# Side-chain substitutions in a minibinder against a Chlorobiaceae nucleotidyltransferase domain

The target was a polymerase beta nucleotidyltransferase domain-containing protein from Chlorobiaceae.

Target sequence: MHAKDSKNGEIKRLRQYLENRSDVSFAMVFGSFARGKERKGSDLDVAIFFLEDVVPQGFDVLVFEQELSDVAEREVDLVILNSAGIFLRHQIQKCHQMLVLHSKLAYERYRERTMQDYDEYRYLNPEKSYA

Starting binder sequence: SKEINSILGMIMPELGKVFSKKDVREITRAVQKKMDEIAASGVELTVEEILEMLLEVVVEEVEKIIKRNQ

The two are predicted to dock like this:
């Protein structure tokens, strides 16, 4: 289900760039690229969980998204997982391609929290939680 | 500085309500380039002076975008 890395230099360049960043705990591609359904104009959806004390704020978020876009040579839509909503985190967890995994412990805690948050959402909203 | 980062971080999303994401990226790139030029110059400037210079870049880029879309 993952994009074909041999023809998709965007993901390869992005992985190499993010592997060298010490502020990134883990990072994923999701959306059309993760499903192998990207088109020539498709944006690259990237989700990043940062180390807690170095999450980008304000204008730095825009600069970082621009840097990712430059590296990938394609428009990147950045999601900061540290503050992302329950539904989006759940959707990303269902179908993604891991780019970087600097901390397996952080990822497993994030995954468990995401499952717990979604289970709580479903409990409180049973008629809206068909997924 | 933190003041500059915060103020620009508030302005740029508002531009995103009017301009395309690509246009906002062009403005962001121009602002970052100017910030780098100021840092490389070694000139000591106040926060207000730096912010004024950066906001002038925003205005200039917005004017180019508006003219291009006419």
């Amino acid at each position: 289900m993952h994009a074909k890395d041999s023809k998709n230099g965007e993901i390869k360049r992005l992985r190499q760039y993010l592997e060298n960043r010490s502020d990134v705990s883990f990072a994923m591609v999701f959306g059309s690229f993760a499903r192998g359904k990207e088109r020539k104009g498709s944006d690259l959806d990237v989700a990043i969980f940062f180390l807690e004390d170095v999450v980008p704020q304000g204008f730095d978020v825009l600069v970082f998204e621009q840097e990712l876009s430059d590296v990938a040579e394609r428009e990147v839509d950045l999601v900061i997982l540290n503050s992302a909503g329950i539904f989006l985190r759940h959707q990303i967890q269902k179908c993604h391609q891991m780019l970087v995994l600097h901390s397996k412990l952080a990822y497993e805690r994030y995954r468990e929290r995401t499952m717990q948050d979604y289970d709580e959402y479903r409990y409180l909203n049973p008629e809206k939680s068909y997924a | 500085s933190k003041e500059i980062n915060s103020i620009l971080g508030m302005i740029m999303p508002e531009l995103g309500k009017v301009f395309s994401k690509k246009d906002v990226r062009e403005i962001t790139r121009a602002v970052q380039k100017k910030m780098d030029e100021i840092a490389a110059s070694g000139v000591e400037l106040t926060v207000e002076e730096i912010l004024e210079m950066l906001l002038e870049v925003v205005v200039e880029e917005v004017e180019k975008i508006i003219k291009r879309n006419q």

All structures, and all judgements of whether a substitution strengthened, weakened or preserved binding, were computed rather than measured.

## Positions facing target Val63, Phe59 and Asp77

The first trial changed binder Gln32 to Lys, in helix 2, and in the prediction it looked like an improvement. Both side chains rested against target Val63, so the contacts did not explain the gain. Lysine may have kept a nonpolar stem against the valine while bringing positive charge to an acidic surface, although no salt bridge appeared. Lys32 was carried forward.

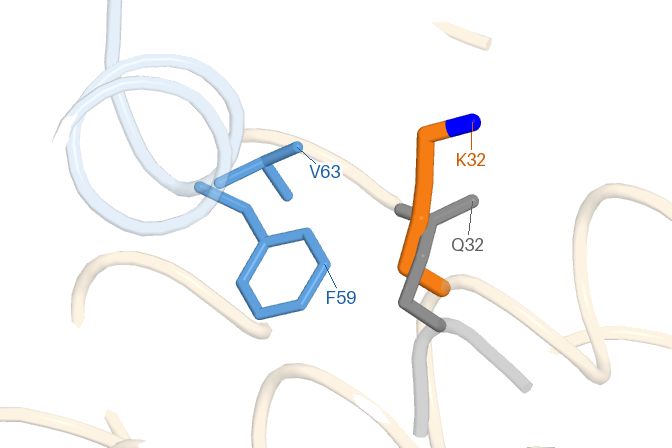
Gln32 to Lys near target Phe59 and Val63, with the old side chain in gray, the new one in orange and target residues in blue. Only one of the repeated predictions is pictured each time, with dashes for its possible hydrogen bonds; a bond that most other predictions lack is treated as absent in the text.

The variant combining Leu8 to Gly, in helix 1, with Lys21 to Leu, in helix 2, behaved in the model as a severely compromised binder. Leu8 had lain against target Phe59, and Lys21 had formed salt bridges with target Asp43 and Asp77. The variant could not be placed reliably on the target. It had given up both a hydrophobic side chain and a complementary charge, and this trial could not separate their effects.

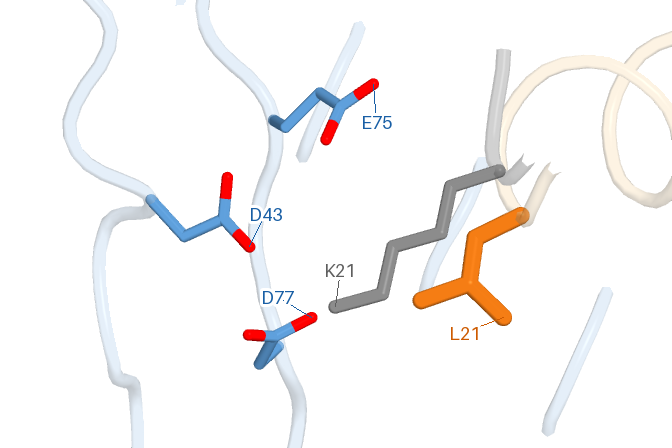
Lys21 to Leu near target Asp43, Glu75 and Asp77, with the variant laid onto the earlier design's pose.

Under Lys21 to Leu alone, the predicted interface became much weaker. The salt bridges to target Asp43 and Asp77 disappeared, and the leucine found no lasting contact in exchange. In this sequence background, the charge was apparently lost without compensation, and Lys21 was retained.

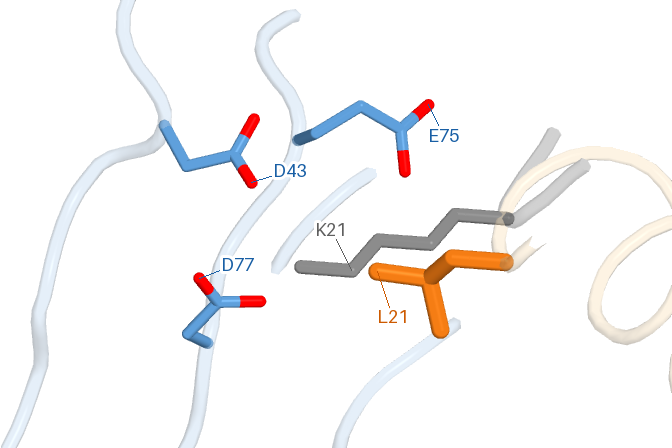
Lys21 to Leu beside target Asp43, Glu75 and Asp77.

Against the target, Leu8 to Tyr made for a far worse predicted binder. Leucine had packed against target Phe59, whereas the tyrosine variant had no dependable bound arrangement. Aromatic rings often pair well, but a large, rigid ring with a polar hydroxyl probably did not fit the space that leucine had filled.

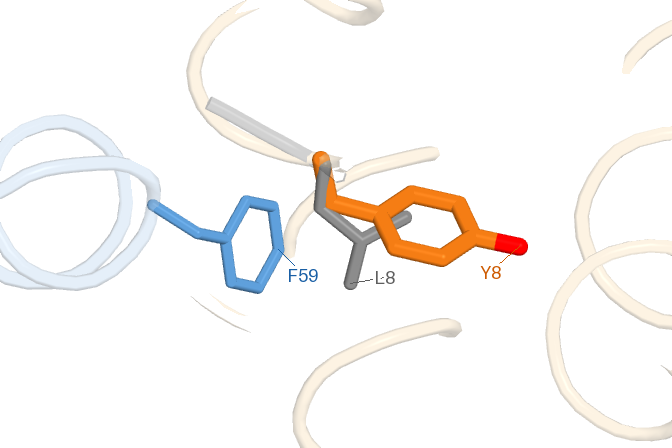
Leu8 to Tyr next to target Phe59.

## Further positions along helix 1

Carrying Ser6 to Gln, the binder was predicted to bind much like the running best. Neither residue made sustained contact with the target, so the longer polar side chain had no evident partner. Ser6 remained.

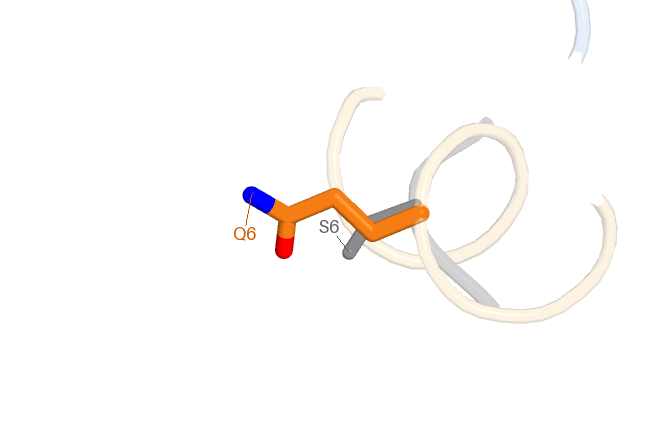
Ser6 to Gln, with no target residue close enough to be drawn.

The Gly16 to Ser mutant looked computationally equivalent to the running best. This helix 1 position did not engage the target before or after the substitution, and the added hydroxyl seemed to matter little. It was not adopted.

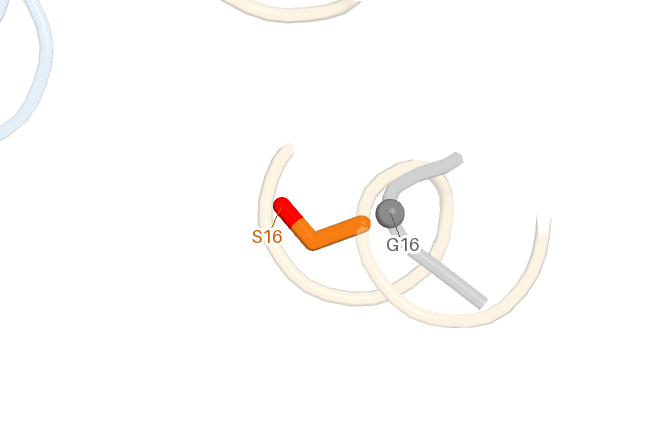
Gly16 to Ser, with no target residue near enough to show.

## Helix 2 along the target helix and acidic patch

Variant Arg25 to His behaved as an improved binder in the model. Arginine had packed against target Gln66 and Ser69 and formed a salt bridge with Glu75. Histidine instead hydrogen-bonded to target Glu65, Ser69 and Glu75, and lay against Glu65 and Gln66. Nearby, binder Lys21 gained packing against target Asp77, and binder Lys22 against target Glu75. The compact ring, able to donate and accept hydrogen bonds, may have suited this polar cluster and let its neighbours settle closer. His25 joined the running best.

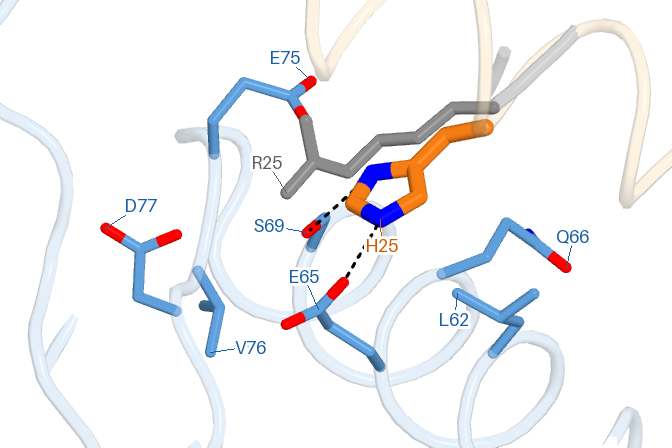
Arg25 to His among target residues including Glu65, Gln66, Ser69 and Glu75.

Under Thr28 to Val, the computed interface became neither clearly stronger nor weaker. Both residues sat against the hydrophobic patch of target Phe59, Leu62 and Val63. Exchanging a hydroxyl for a methyl group preserved the shape and the contacts, and Thr28 stayed.

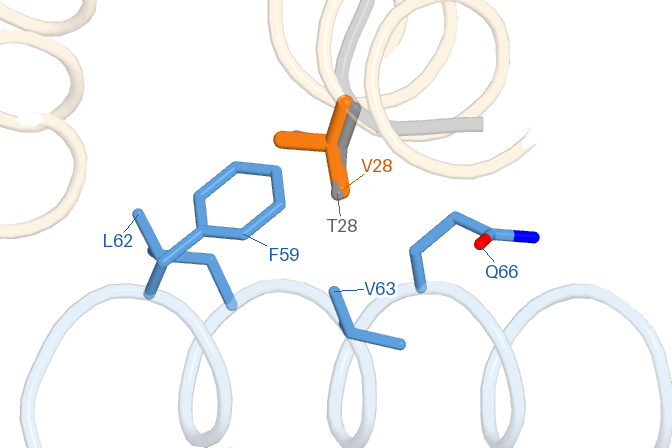
Thr28 to Val facing target Phe59, Leu62, Val63 and Gln66.

Together, Lys21 to Leu and Thr28 to Val made for a better predicted binder. Lys21, by then salt-bridged to target Glu65 and Asp77, gave way to a leucine that packed against target Asp43, Glu75 and Asp77. Val28 kept the hydrophobic patch and also reached target Gln66.

Since Val28 alone had been neutral, the gain appeared to require Leu21, the same substitution that had earlier been so costly. A plausible reading was that His25, Val28 or both positioned helix 2 so that leucine could lie against the nonpolar stems of the acidic residues. Leu21 was not tested with His25 in the absence of Val28, so their roles remained unresolved. Both substitutions were carried forward.

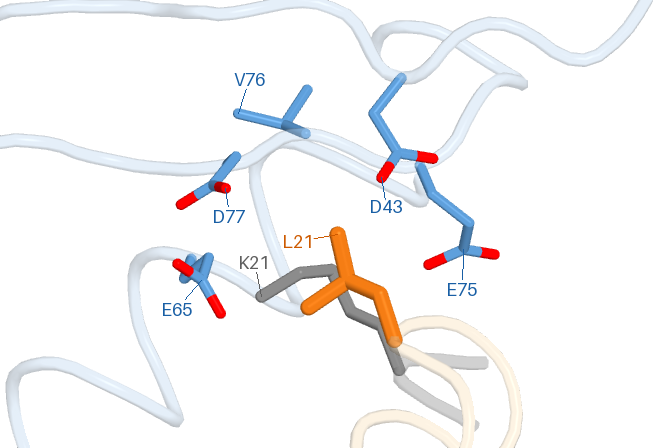
Lys21 to Leu amid target Asp43, Glu65, Glu75 and Asp77.

## The binder's periphery and its nonpolar contacts

Carrying Lys2 to Glu, at the start of helix 1, and Val43 to Ile, in a loop, the binder was expected to bind like the running best. Neither position held a contact with the target in either form, consistent with the lack of effect. Neither substitution was kept.

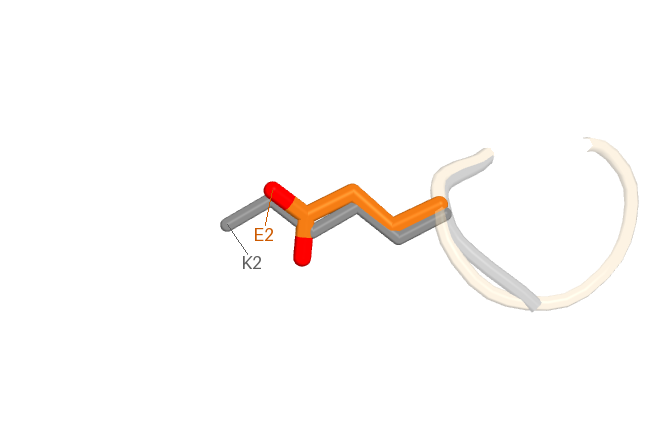
Lys2 to Glu, with no target residue within drawing range.

The double mutant Leu8 to Val and Leu21 to Phe looked like a large step backward in the prediction. Val8 still touched target Phe59, but Phe21 kept only target Asp77, losing Asp43 and Glu75. Binder Asn5 also lost its hydrogen bonds to the backbone of target Gln57 and Asp60 and its packing against Gly58, while gaining a different hydrogen bond to Asp60. The shorter valine may have shifted helix 1, or the ring may have fitted poorly among the acidic residues, but neither substitution was isolated.

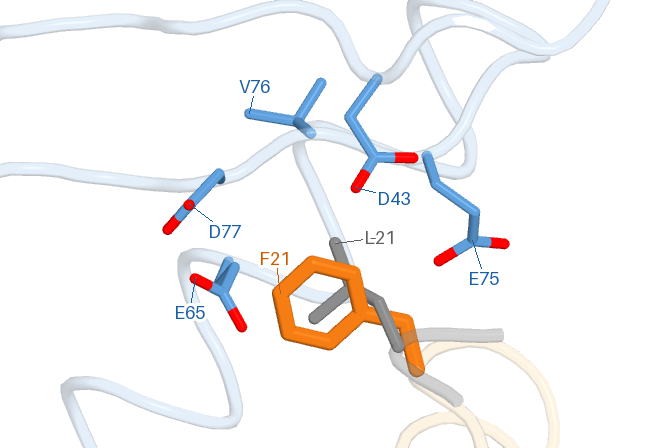
Leu21 to Phe near target Asp43, Glu75 and Asp77.

Variant Val47 to Ile behaved in the model as the equal of the running best. This helix 3 position had no persistent target contact with either side chain, and the extra carbon was not retained.

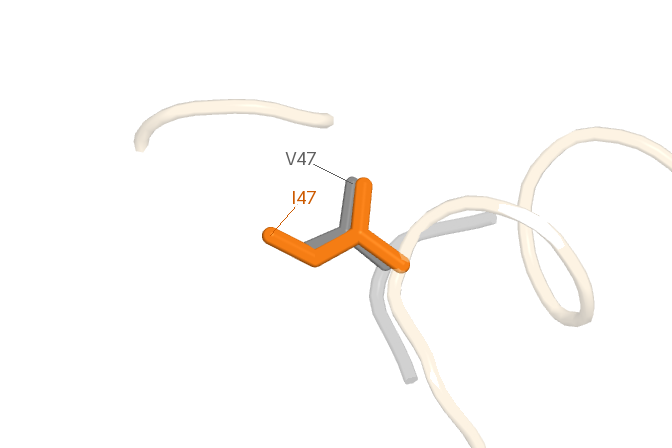
Val47 to Ile, with no target residue close enough to appear.

Under Lys32 to Ile, the predicted interface became weaker. Isoleucine still met target Val63, but binder Val28 lost its contact with that residue, and binder Met35 lost target Phe59. The stiff, branched side chain may have held helix 2 slightly off the patch, and it also removed a positive charge. Greater hydrophobicity was evidently not enough here, and Lys32 stayed.

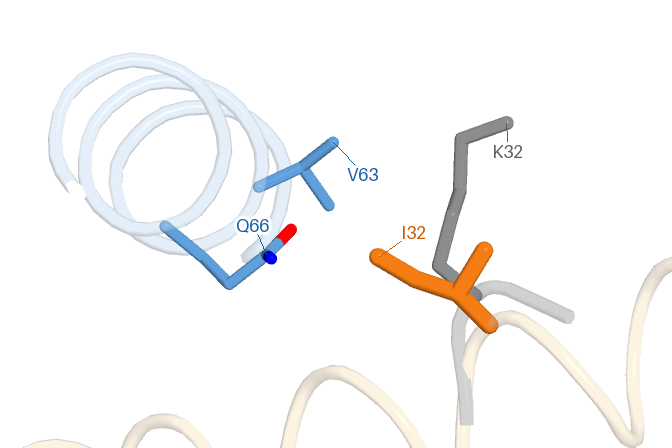
Lys32 to Ile beside target Val63 and Gln66.

Against the target, Met12 to Leu left predicted binding essentially unchanged. Both side chains reached from helix 1 to target Phe59 and Leu62, suggesting that either medium-sized aliphatic residue could fill this space. Met12 was retained.

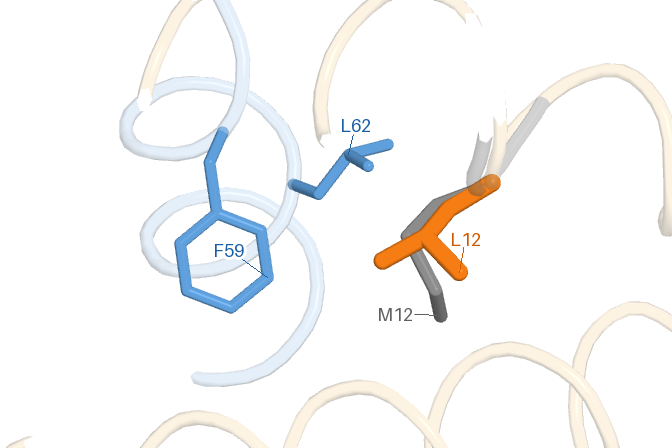
Met12 to Leu against target Phe59 and Leu62.

## Charge and polarity across helices 1 and 2

Carrying Val28 to Lys, the binder was predicted to bind far worse than the running best. Valine had nestled among target Phe59, Leu62, Val63 and Gln66, while the lysine variant yielded no trustworthy complex. A site that accepted threonine and valine probably could not bury a long, charged side chain.

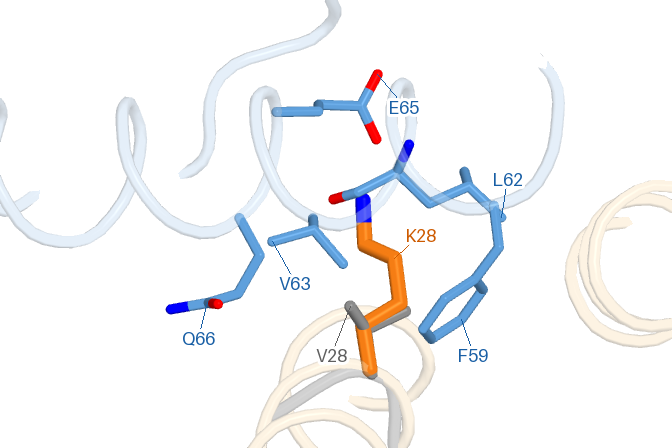
Val28 to Lys near target Phe59, Leu62, Val63 and Gln66, with the variant laid onto the earlier design's pose.

The mutant combining Arg29 to Leu with Lys32 to Tyr looked like a major setback in the calculations. Arg29 had packed against target Gln66 and formed a salt bridge with Asp70, and Lys32 had covered target Val63. The variant's position on the target became uncertain. Loss of positive charge, crowding by tyrosine or both could have been responsible.

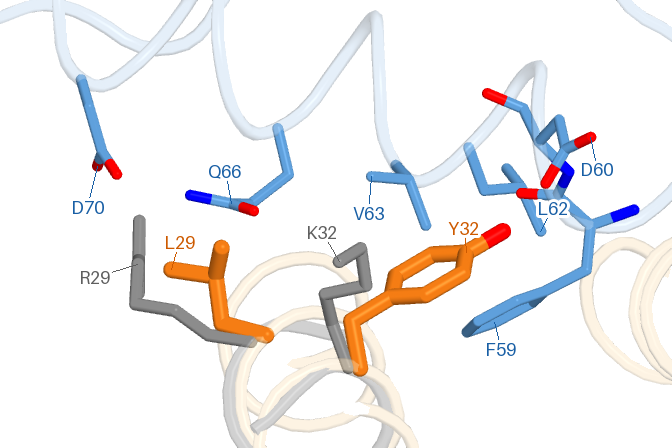
Arg29 to Leu and Lys32 to Tyr near target Val63, Gln66 and Asp70, with the variant laid onto the earlier design's pose.

Variant Lys2 to Glu, now on its own, behaved computationally like the running best and was not adopted. Neither side chain engaged the target, which suggested that charge mattered little at this distance from the interface.

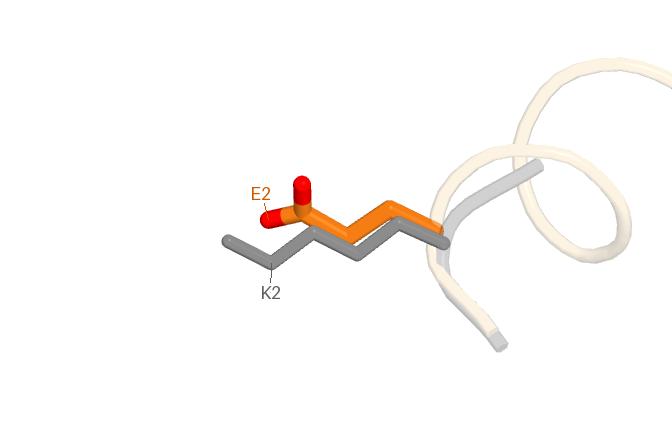
Lys2 to Glu, with no target residue close enough to be shown.

Under Leu8 to Gln and Met12 to Arg, the modelled interface became much weaker. Both original residues had packed against target Phe59, and Met12 also against Leu62, but the variant had no credible docked position. Polar and charged groups probably could not replace this hydrophobic cover, though their separate costs were unknown.

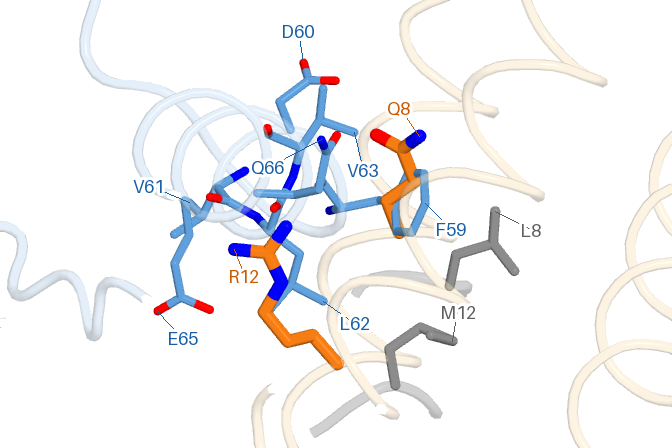
Leu8 to Gln and Met12 to Arg near target Phe59 and Leu62, with the variant laid onto the earlier design's pose.

Against the target, Lys22 to Leu made for a worse predicted binder. Both residues lay against target Glu75, so the contacts alone did not account for the decline. Lysine's charge may have complemented the glutamate even without a salt bridge, and Lys22 was kept.

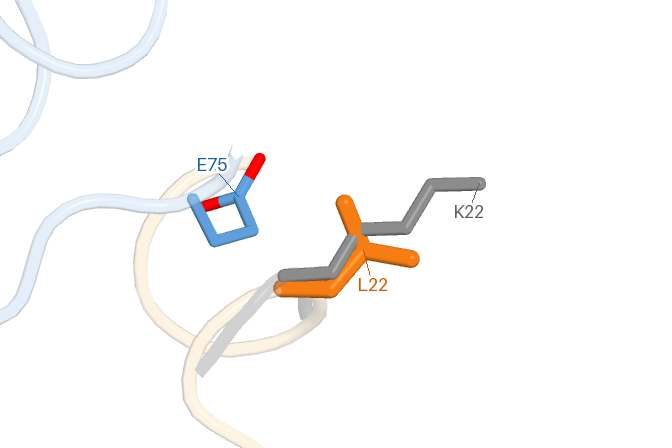
Lys22 to Leu next to target Glu75.

## The interface as a whole

The overall best design carried Lys21 to Leu, Arg25 to His, Thr28 to Val and Gln32 to Lys. It was predicted to bind far better than the starting design, with a confidently modelled interface.

Final binder sequence: SKEINSILGMIMPELGKVFSLKDVHEIVRAVKKKMDEIAASGVELTVEEILEMLLEVVVEEVEKIIKRNQ

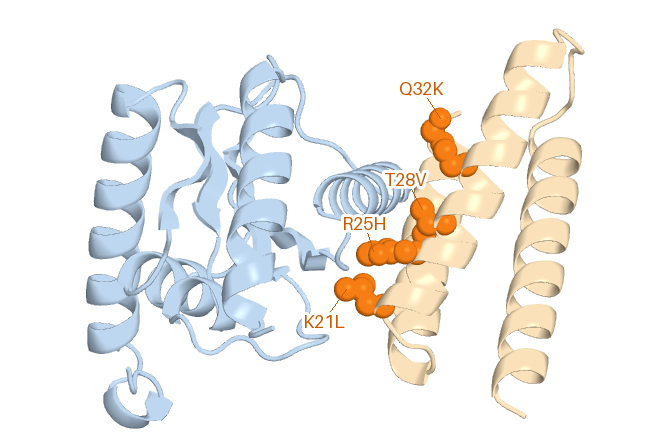
The final complex, with the target in pale blue, the binder in pale orange and the side chains that differ from the start as orange spheres.

The predictions favored a close-fitting nonpolar surface over target Phe59, Leu62 and Val63. On the binder this meant leucine at position 8, methionine or leucine at 12 and a small, branched, uncharged residue at 28. Binder Pro13, Val31 and Met35 completed that surface, and Asn5 hydrogen-bonded to the backbone of target Gln57, Phe59 and Asp60, although these positions were never varied.

On the target's polar side, the predictions favored histidine at binder position 25 for hydrogen bonds with Glu65, Ser69 and Glu75. Lysine was preferred at positions 22 and 32, and Arg29 supplied a salt bridge to target Asp70, though its value was not tested alone. Position 21 depended on context: lysine was favored with Arg25 and Thr28, and leucine with His25 and Val28.

The predictions argued against tyrosine at position 8, charged residues over the hydrophobic patch and branched hydrophobic replacements for Lys22 or Lys32. The substitutions tried away from the interface, at binder positions 2, 6, 16, 43 and 47, offered no clear predicted benefit.